Client: My target is a type II toxin-antitoxin system RelE/ParE family toxin from Campylobacterales: MQILKTTRFLEELEVILDFIAQDSLTQALLFFDKLDEVIFSLPDMPFKCRQSTKSNDANVRDLIFHGYVIPYRINHMKDRLEIIGIFSENEWGI
The starting binder is a nanobody: QVQLVESGGGLVQPGGSLRLSCAASGFWLALFPMNWVRQPPGKGLEWVSGISPRGDETTYADSVEGRFTIIRDNDKKMVYLQMTSLKTEDTAVYYCAREQHDENDLYNPILQVEGQGTQVTVSS

Modelled complex:
Amino acid sequence: MQILKTTRFLEELEVILDFIAQDSLTQALLFFDKLDEVIFSLPDMPFKCRQSTKSNDANVRDLIFHGYVIPYRINHMKDRLEIIGIFSENEWGI
Amino acid sequence: QVQLVESGGGLVQPGGSLRLSCAASGFWLALFPMNWVRQPPGKGLEWVSGISPRGDETTYADSVEGRFTIIRDNDKKMVYLQMTSLKTEDTAVYYCAREQHDENDLYNPILQVEGQGTQVTVSS
Repeated sequence: MQILKTTRFLEELEVILDFIAQDSLTQALLFFDKLDEVIFSLPDMPFKCRQSTKSNDANVRDLIFHGYVIPYRINHMKDRLEIIGIFSENEWGI
Repeated sequence: QVQLVESGGGLVQPGGSLRLSCAASGFWLALFPMNWVRQPPGKGLEWVSGISPRGDETTYADSVEGRFTIIRDNDKKMVYLQMTSLKTEDTAVYYCAREQHDENDLYNPILQVEGQGTQVTVSS
């Protein structure tokens, strides 16, 4: 099962990395490396994460990582995981 | 703001070699797959080569495979195209492009051309 990172996810991640890097470039790089490692583990257990609160589709799941929500879609027809975005959990409380 | 600045083009004889450079700024280059495209005289853009964000996967158009090598250096924010065994049909303006995958149309990736390109002219 392949991983596809959408441009939306990458641009949202850039904002987060820029924010962390204002304090520490080393911490921003560690955040990126650890997040990427967790994302690459998803194909092993694609339904492990909770169903997305923003979707009735059971194939859309939310990965929780250090206070961020990373929605992803399990696309069985294309045999891939589609990483849709990354948001702060505080934005889900509304 | 995304900026891509191509350089390293020139006039070369058939069979010669060139290395093109693409300096990236305004974005985290290491996050994005990157590509080279070219525009031959009087023609539209054609895809030349692509490279994954980490550099572990490379792809080539049939017309250049075995002669061109795409390389990235994420620390220096550079993408390169090493060209060898150049032919007259390789004459074109060469652009580097950021690859985009819109979540609403994942079947049609878009190559985002931002720079002015670099001219490669292959003639005897």
Where do they meet?

Consultant: I number each chain sequentially, without an antibody scheme. Trp28, Leu31 and Phe32 in the binder's first variable loop, CDR1, lie along the target helix carrying Leu10, Glu14 and Leu17. His101, Glu103, Leu106 and Tyr107 in CDR3 cover the region around the target's Leu4, Thr7, Lys78 and Glu82. Binder Arg54 and Arg98 form salt bridges with target Asp36 and Glu11, respectively. All structures and binding effects here are computed predictions, not measurements. Each mutant is compared with the incumbent, the best design so far.

Client: What does W28K do to binding?

Consultant: It is predicted to weaken binding greatly. The binder's Trp28 rests against target Glu14 and Leu17, with a backbone hydrogen bond to Glu14 and a hydrogen bond to Asp18. The lysine mutant cannot be placed reliably. A thin, charged chain probably cannot replace the broad ring, even with acidic neighbours.

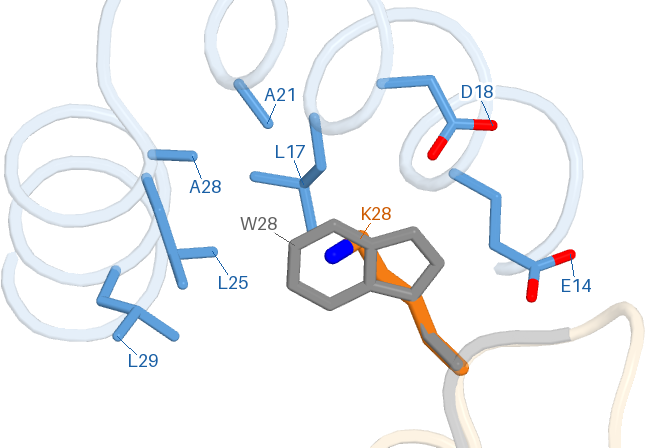
W28K is laid onto the earlier design's pose, with the old side chain gray, the new one orange and target residues, including Glu14, Leu17 and Asp18, blue. Only one of the repeated predictions is pictured each time, with dashes for its possible hydrogen bonds; the text follows the consensus of the predictions, so the two can differ.

Client: Following F32M, how does the binder compare with the incumbent?

Consultant: It is predicted to bind worse. The binder's Phe32 sits against target Leu10 and Glu14, and with methionine no dependable bound arrangement emerges. Both side chains are hydrophobic, so I infer that the ring's shape and rigidity matter.

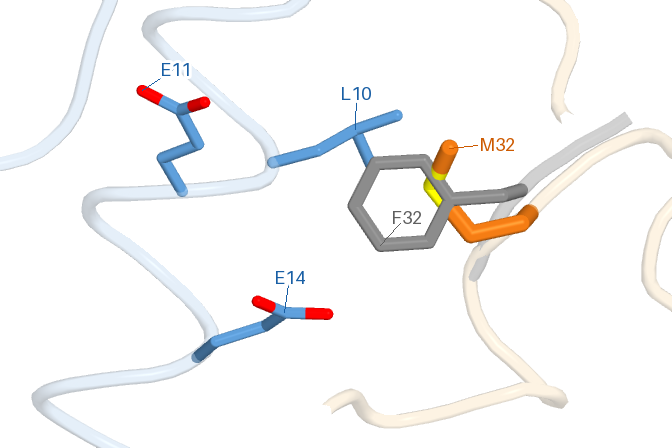
F32M is shown beside target Leu10, Glu11 and Glu14.

Client: Up, down or flat: binding after W28Q?

Consultant: Far down, by prediction. Glutamine can form hydrogen bonds, yet the mutant's position on the target is uncertain. Polar groups alone seem a poor substitute for tryptophan's cover over target Glu14 and Leu17.

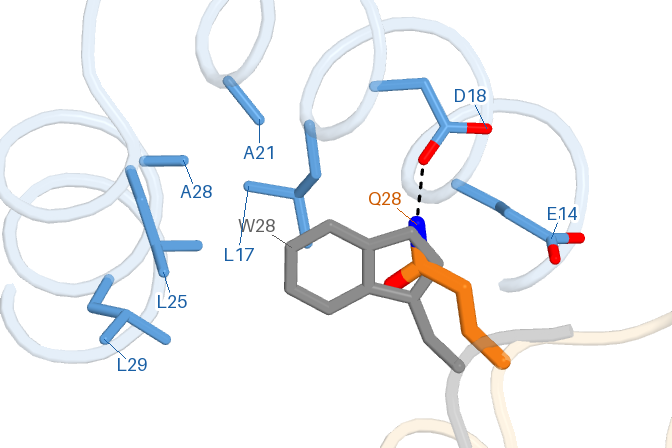
W28Q appears with target Glu14, Leu17 and Asp18.

Client: Is the H101L mutant a stronger or weaker binder than the incumbent?

Consultant: Neither, it is modelled as about on par, so histidine stays. Leucine preserves the backbone hydrogen bonds to target Thr7, though both this position and binder Leu106 lose contact with target Leu4. The main chain may matter more here than the side chain.

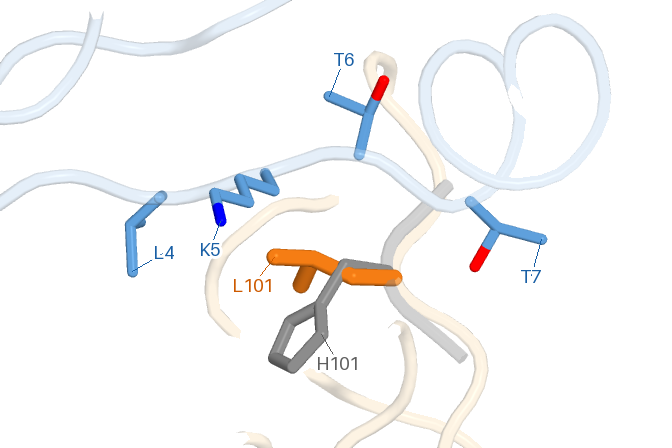
H101L is shown along target Leu4, Lys5, Thr6 and Thr7.

Client: Is W28E a neutral swap as far as binding goes?

Consultant: No, it is predicted to be highly detrimental, and the complex has no trustworthy geometry. Besides removing the ring, the swap would put a negative charge near target Glu14 and Asp18. Repulsion may contribute, but positive and neutral replacements also fare badly, which points to the missing ring.

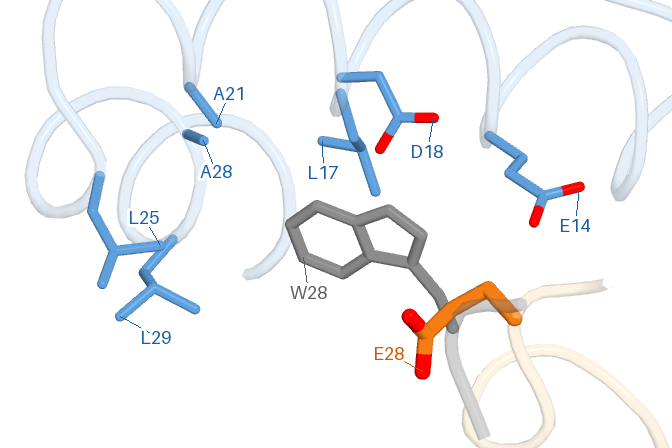
W28E is drawn near target Glu14, Leu17 and Asp18.

Client: What do you predict for complex formation with Y107M?

Consultant: It is predicted to be essentially unaffected, and the starting design remains the incumbent. Methionine leans on target Lys78 as tyrosine does, suggesting that this CDR3 contact needs no aromatic ring.

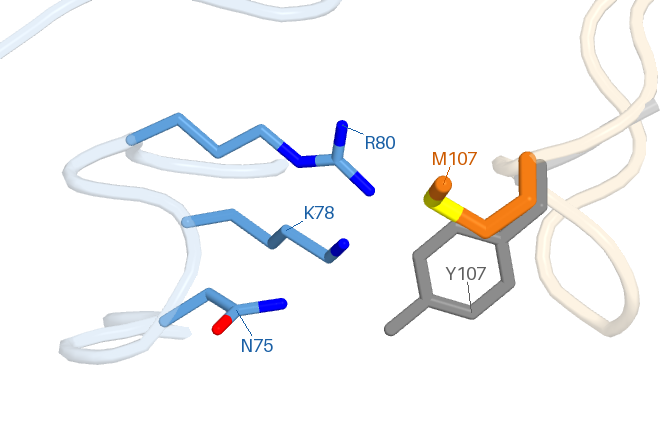
Y107M appears beside target Asn75, Lys78 and Arg80.

Client: What does Q100L do to binding?

Consultant: It greatly strengthens predicted binding, and this mutant becomes the incumbent. Gln100 in CDR3 only grazes target Thr7 and Glu11, and leucine just brushes Thr7. The salt bridge from binder Arg98 to target Glu11 also disappears. These contacts do not explain the gain.

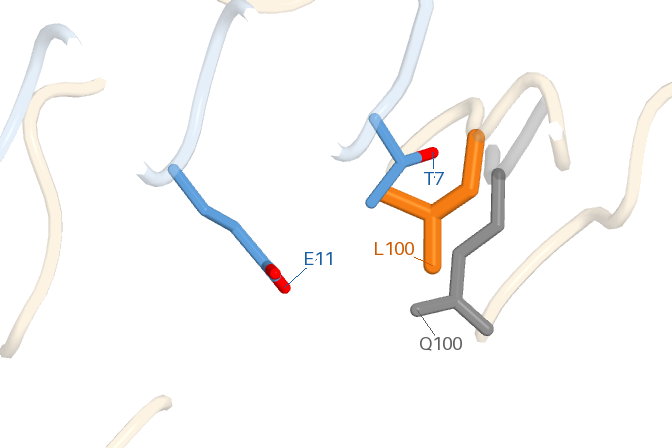
Q100L is shown with target Thr7 and Glu11.

Client: Following L106Y, how does the binder compare with that incumbent?

Consultant: It is expected to bind far worse. The binder's Leu106 nestles against target Leu4, Thr6 and Glu82, and tyrosine meets the same residues, so the contacts give no clear cause. Possibly the larger, more polar ring fits less comfortably against these strands.

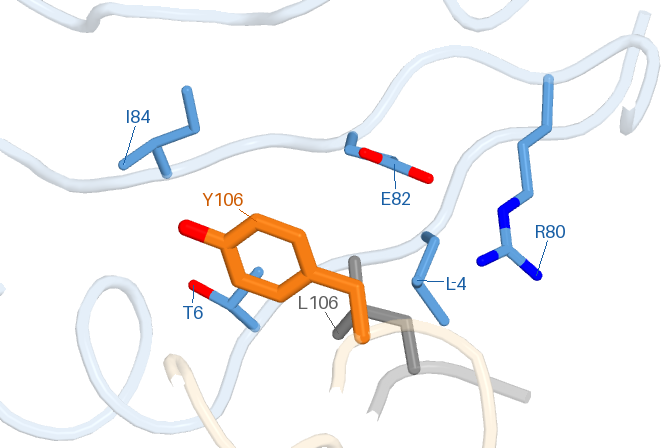
L106Y is drawn among target Leu4, Thr6, Arg80, Glu82 and Ile84.

Client: Is binding up, down or flat after L31Q?

Consultant: Sharply down, in the prediction. The binder's Leu31 occupies a largely hydrophobic patch formed by the target's Leu13, Glu14, Leu17 and its own Phe32. The glutamine mutant has no convincing placement, plausibly because burying an amide there costs hydrogen bonds to water.

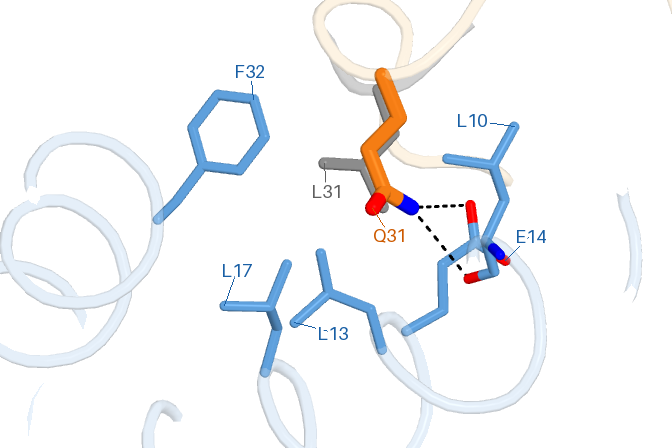
L31Q appears among target Leu10, Leu13, Glu14, Leu17 and Phe32.

Client: Is the W28R mutant stronger or weaker than the incumbent?

Consultant: Much weaker, as modelled. The incumbent's Trp28 spreads across target Glu14, Leu17, Asp18 and Ala21, whereas arginine leaves the binding mode unresolved. Its charge could in principle suit the acidic residues, but apparently that cannot make up for the aromatic surface.

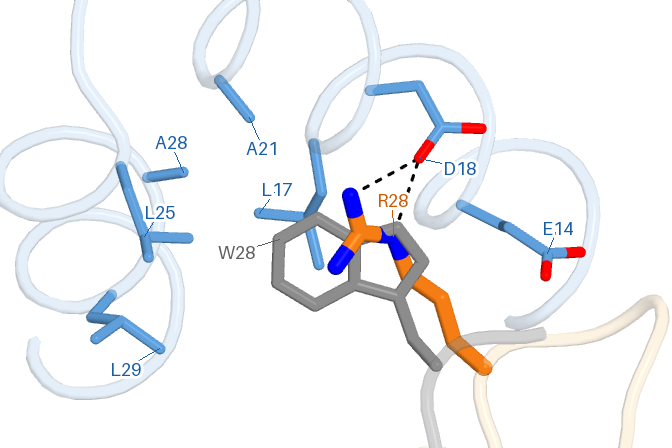
W28R is shown with target Glu14, Leu17, Asp18 and Ala21.

Client: Is Y107D neutral for binding?

Consultant: No, it is predicted to be beneficial, and it joins Q100L in the incumbent. Where tyrosine simply rests against target Lys78, aspartate forms salt bridges with Lys78 and Arg80. Elsewhere, binder Leu31 gains contact with target Leu10. Charge pairing is the likely benefit, which fits uncharged methionine making little difference.

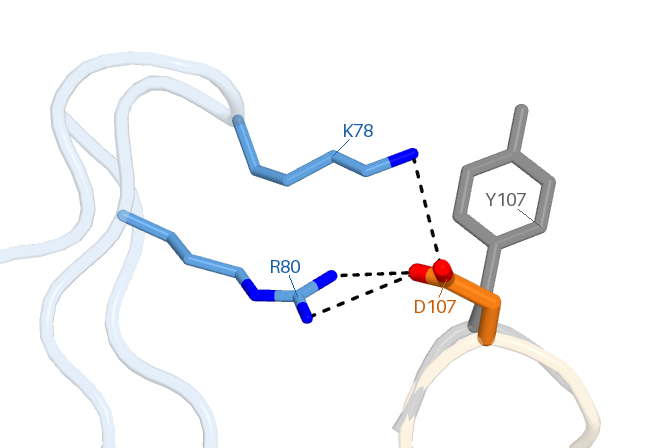
Y107D is drawn beside target Lys78 and Arg80.

Client: What is the outlook for complex formation with W28Y?

Consultant: It is predicted to be disfavoured, though the drop is smaller than with the earlier swaps here. Tyrosine keeps the hydrogen bonds to target Glu14 and Asp18 and lies against Glu14, Leu17 and Asp18. It misses target Ala21, however, and binder Leu31 loses target Leu10. A smaller aromatic ring seems to do only part of tryptophan's job.

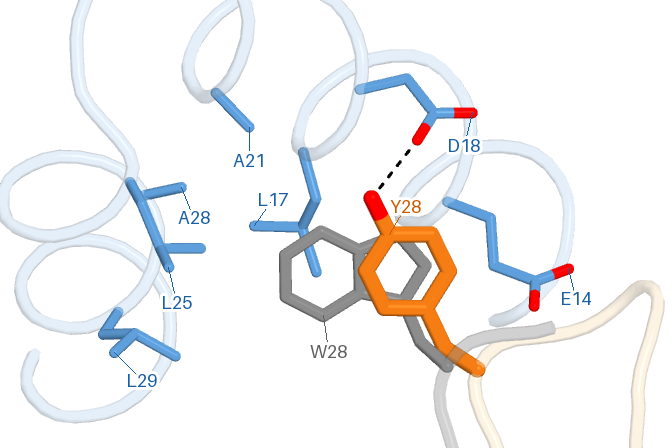
W28Y appears with target Glu14, Leu17, Asp18 and Ala21.

Client: What does H101Y do to binding?

Consultant: Nothing notable; predicted binding holds steady and the incumbent keeps histidine. Tyrosine retains the contact with target Leu4 and the backbone hydrogen bonds to Thr7, while binder Leu106 loses touch with target Thr6. As with leucine, the preserved backbone pairing probably accounts for the tolerance.

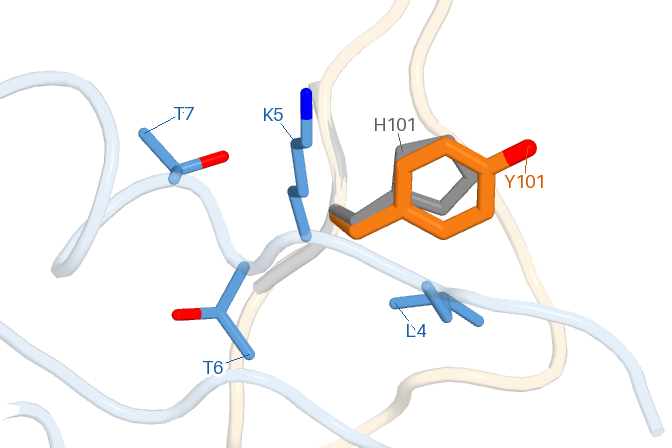
H101Y is shown along target Leu4, Lys5, Thr6 and Thr7.

Client: Following F27L, how does binding compare with the incumbent's?

Consultant: It is computed to be worse. Either side chain at this CDR1 position only skims target Glu14, so direct contact explains little. Binder Leu31 does lose target Leu10, hinting that Phe27 helps hold the binder's loop in shape.

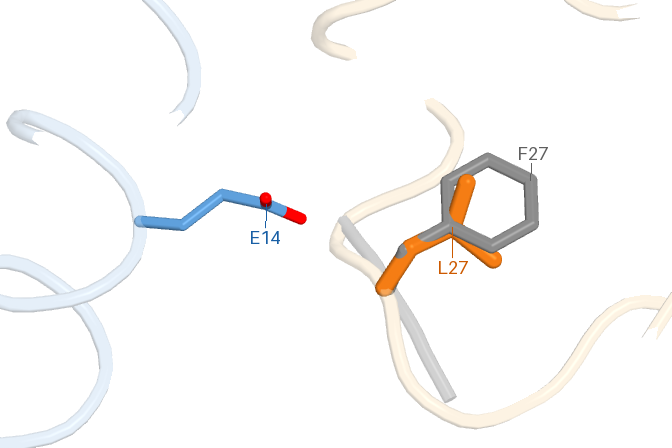
F27L is drawn near target Glu14.

Client: Up, down or flat: binding after L31M?

Consultant: Predicted binding goes a long way down. Methionine still touches target Leu10, Leu13, Glu14 and Phe32, but gives up Leu17. Binder Ala30 gains target Phe32, while binder Trp28 and Leu106 lose target Ala21 and Thr6, respectively. Hydrophobicity alone appears insufficient without leucine's branched shape.

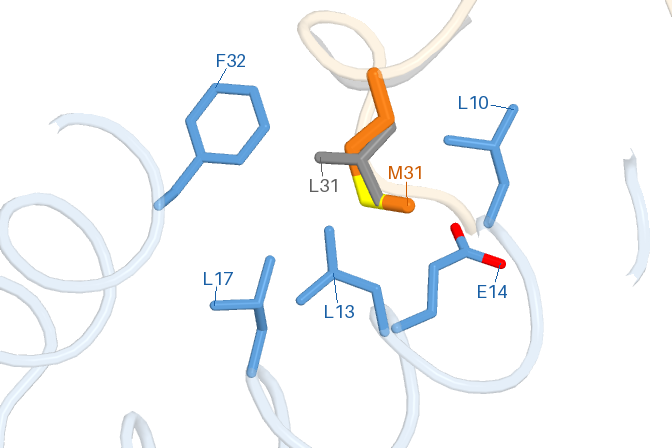
L31M appears among target Leu10, Leu13, Glu14, Leu17 and Phe32.

Client: Does L31G make a stronger or weaker binder than the incumbent?

Consultant: A far weaker one, by prediction. With no side chain, glycine makes only faint contact with target Leu10 and Phe32. Binder Trp28 trades target Ala21 for Ala28 and Leu29, binder Ala30 reaches target Phe32, and binder Leu106 loses target Thr6. The new contacts apparently cannot compensate for the space leucine vacates.

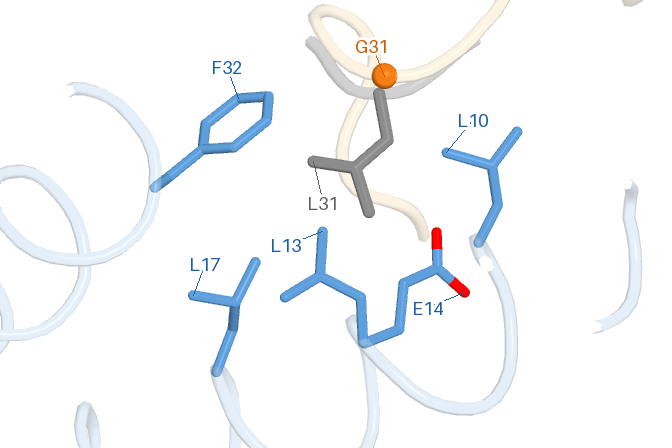
L31G is shown with target Leu10, Leu13, Glu14, Leu17 and Phe32.

Client: Is L31Y a neutral swap?

Consultant: No, it is expected to be very detrimental to binding. Tyrosine keeps target Leu17 and Phe32 but loses Leu10, Leu13 and Glu14. Its ring is probably too bulky to settle between the helices as leucine does.

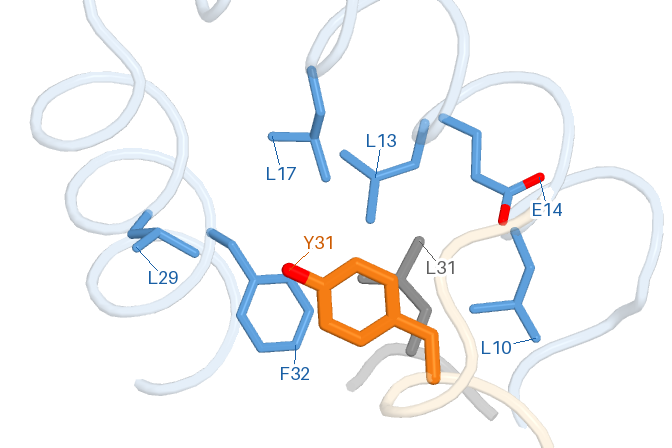
L31Y is drawn among target Leu10, Leu13, Glu14, Leu17, Leu29 and Phe32.

Client: What do you predict for complex formation with A30R?

Consultant: It is predicted to be favoured, and the swap is kept. Ala30 in CDR1 scarcely reaches target Phe32, whereas arginine lies against both Leu29 and Phe32 on that helix. No new salt bridge appears, so the benefit likely comes from the long side chain covering hydrophobic surface while its charge stays accessible to water.

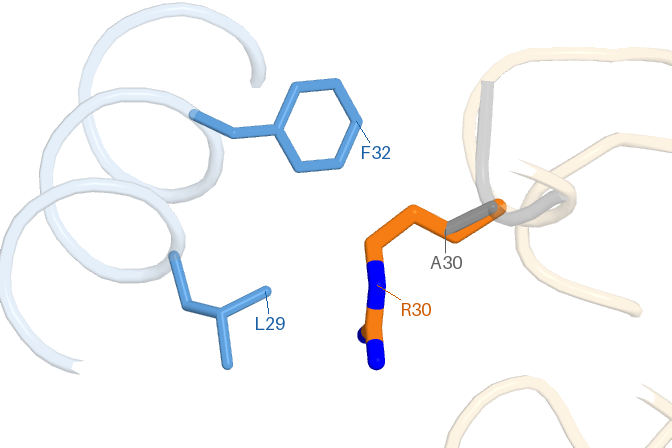
A30R appears beside target Leu29 and Phe32.

Client: Which design is best overall?

Consultant: The one carrying A30R+Q100L+Y107D. It is predicted to bind far better than the start, and its interface is modelled with confidence. Its sequence is: QVQLVESGGGLVQPGGSLRLSCAASGFWLRLFPMNWVRQPPGKGLEWVSGISPRGDETTYADSVEGRFTIIRDNDKKMVYLQMTSLKTEDTAVYYCARELHDENDLDNPILQVEGQGTQVTVSS

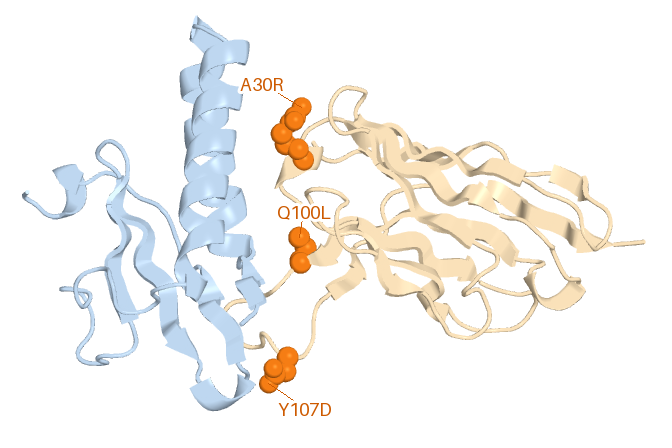
The whole final complex shows the target in pale blue and the binder in pale orange, with the side chains changed by A30R+Q100L+Y107D as orange spheres.

Client: So what does this target want from a binder?

Consultant: Against the target's helices, the predictions favour a closely fitted, hydrophobic CDR1. Binder Trp28 supplies a broad ring along with hydrogen bonding, Leu31 supplies a branched shape that none of the tried replacements matches, and the binder's Phe27 and Phe32 are best left aromatic. At position 30, arginine's reach is preferred to alanine. Binder Arg54 keeps its salt bridge to target Asp36, though no swap tests its worth.

In CDR3, they favour aspartate at 107, facing target Lys78 and Arg80, leucine at 106 against the strands, and leucine at 100, for reasons the contacts leave open. Position 101 pairs its backbone with target Thr7 and accepts histidine, leucine or tyrosine.

The predictions argue against charged or amide side chains at binder position 28, and even against the smaller ring of tyrosine. They also disfavour tyrosine at 106 and a polar, unbranched, bulky or absent side chain at 31.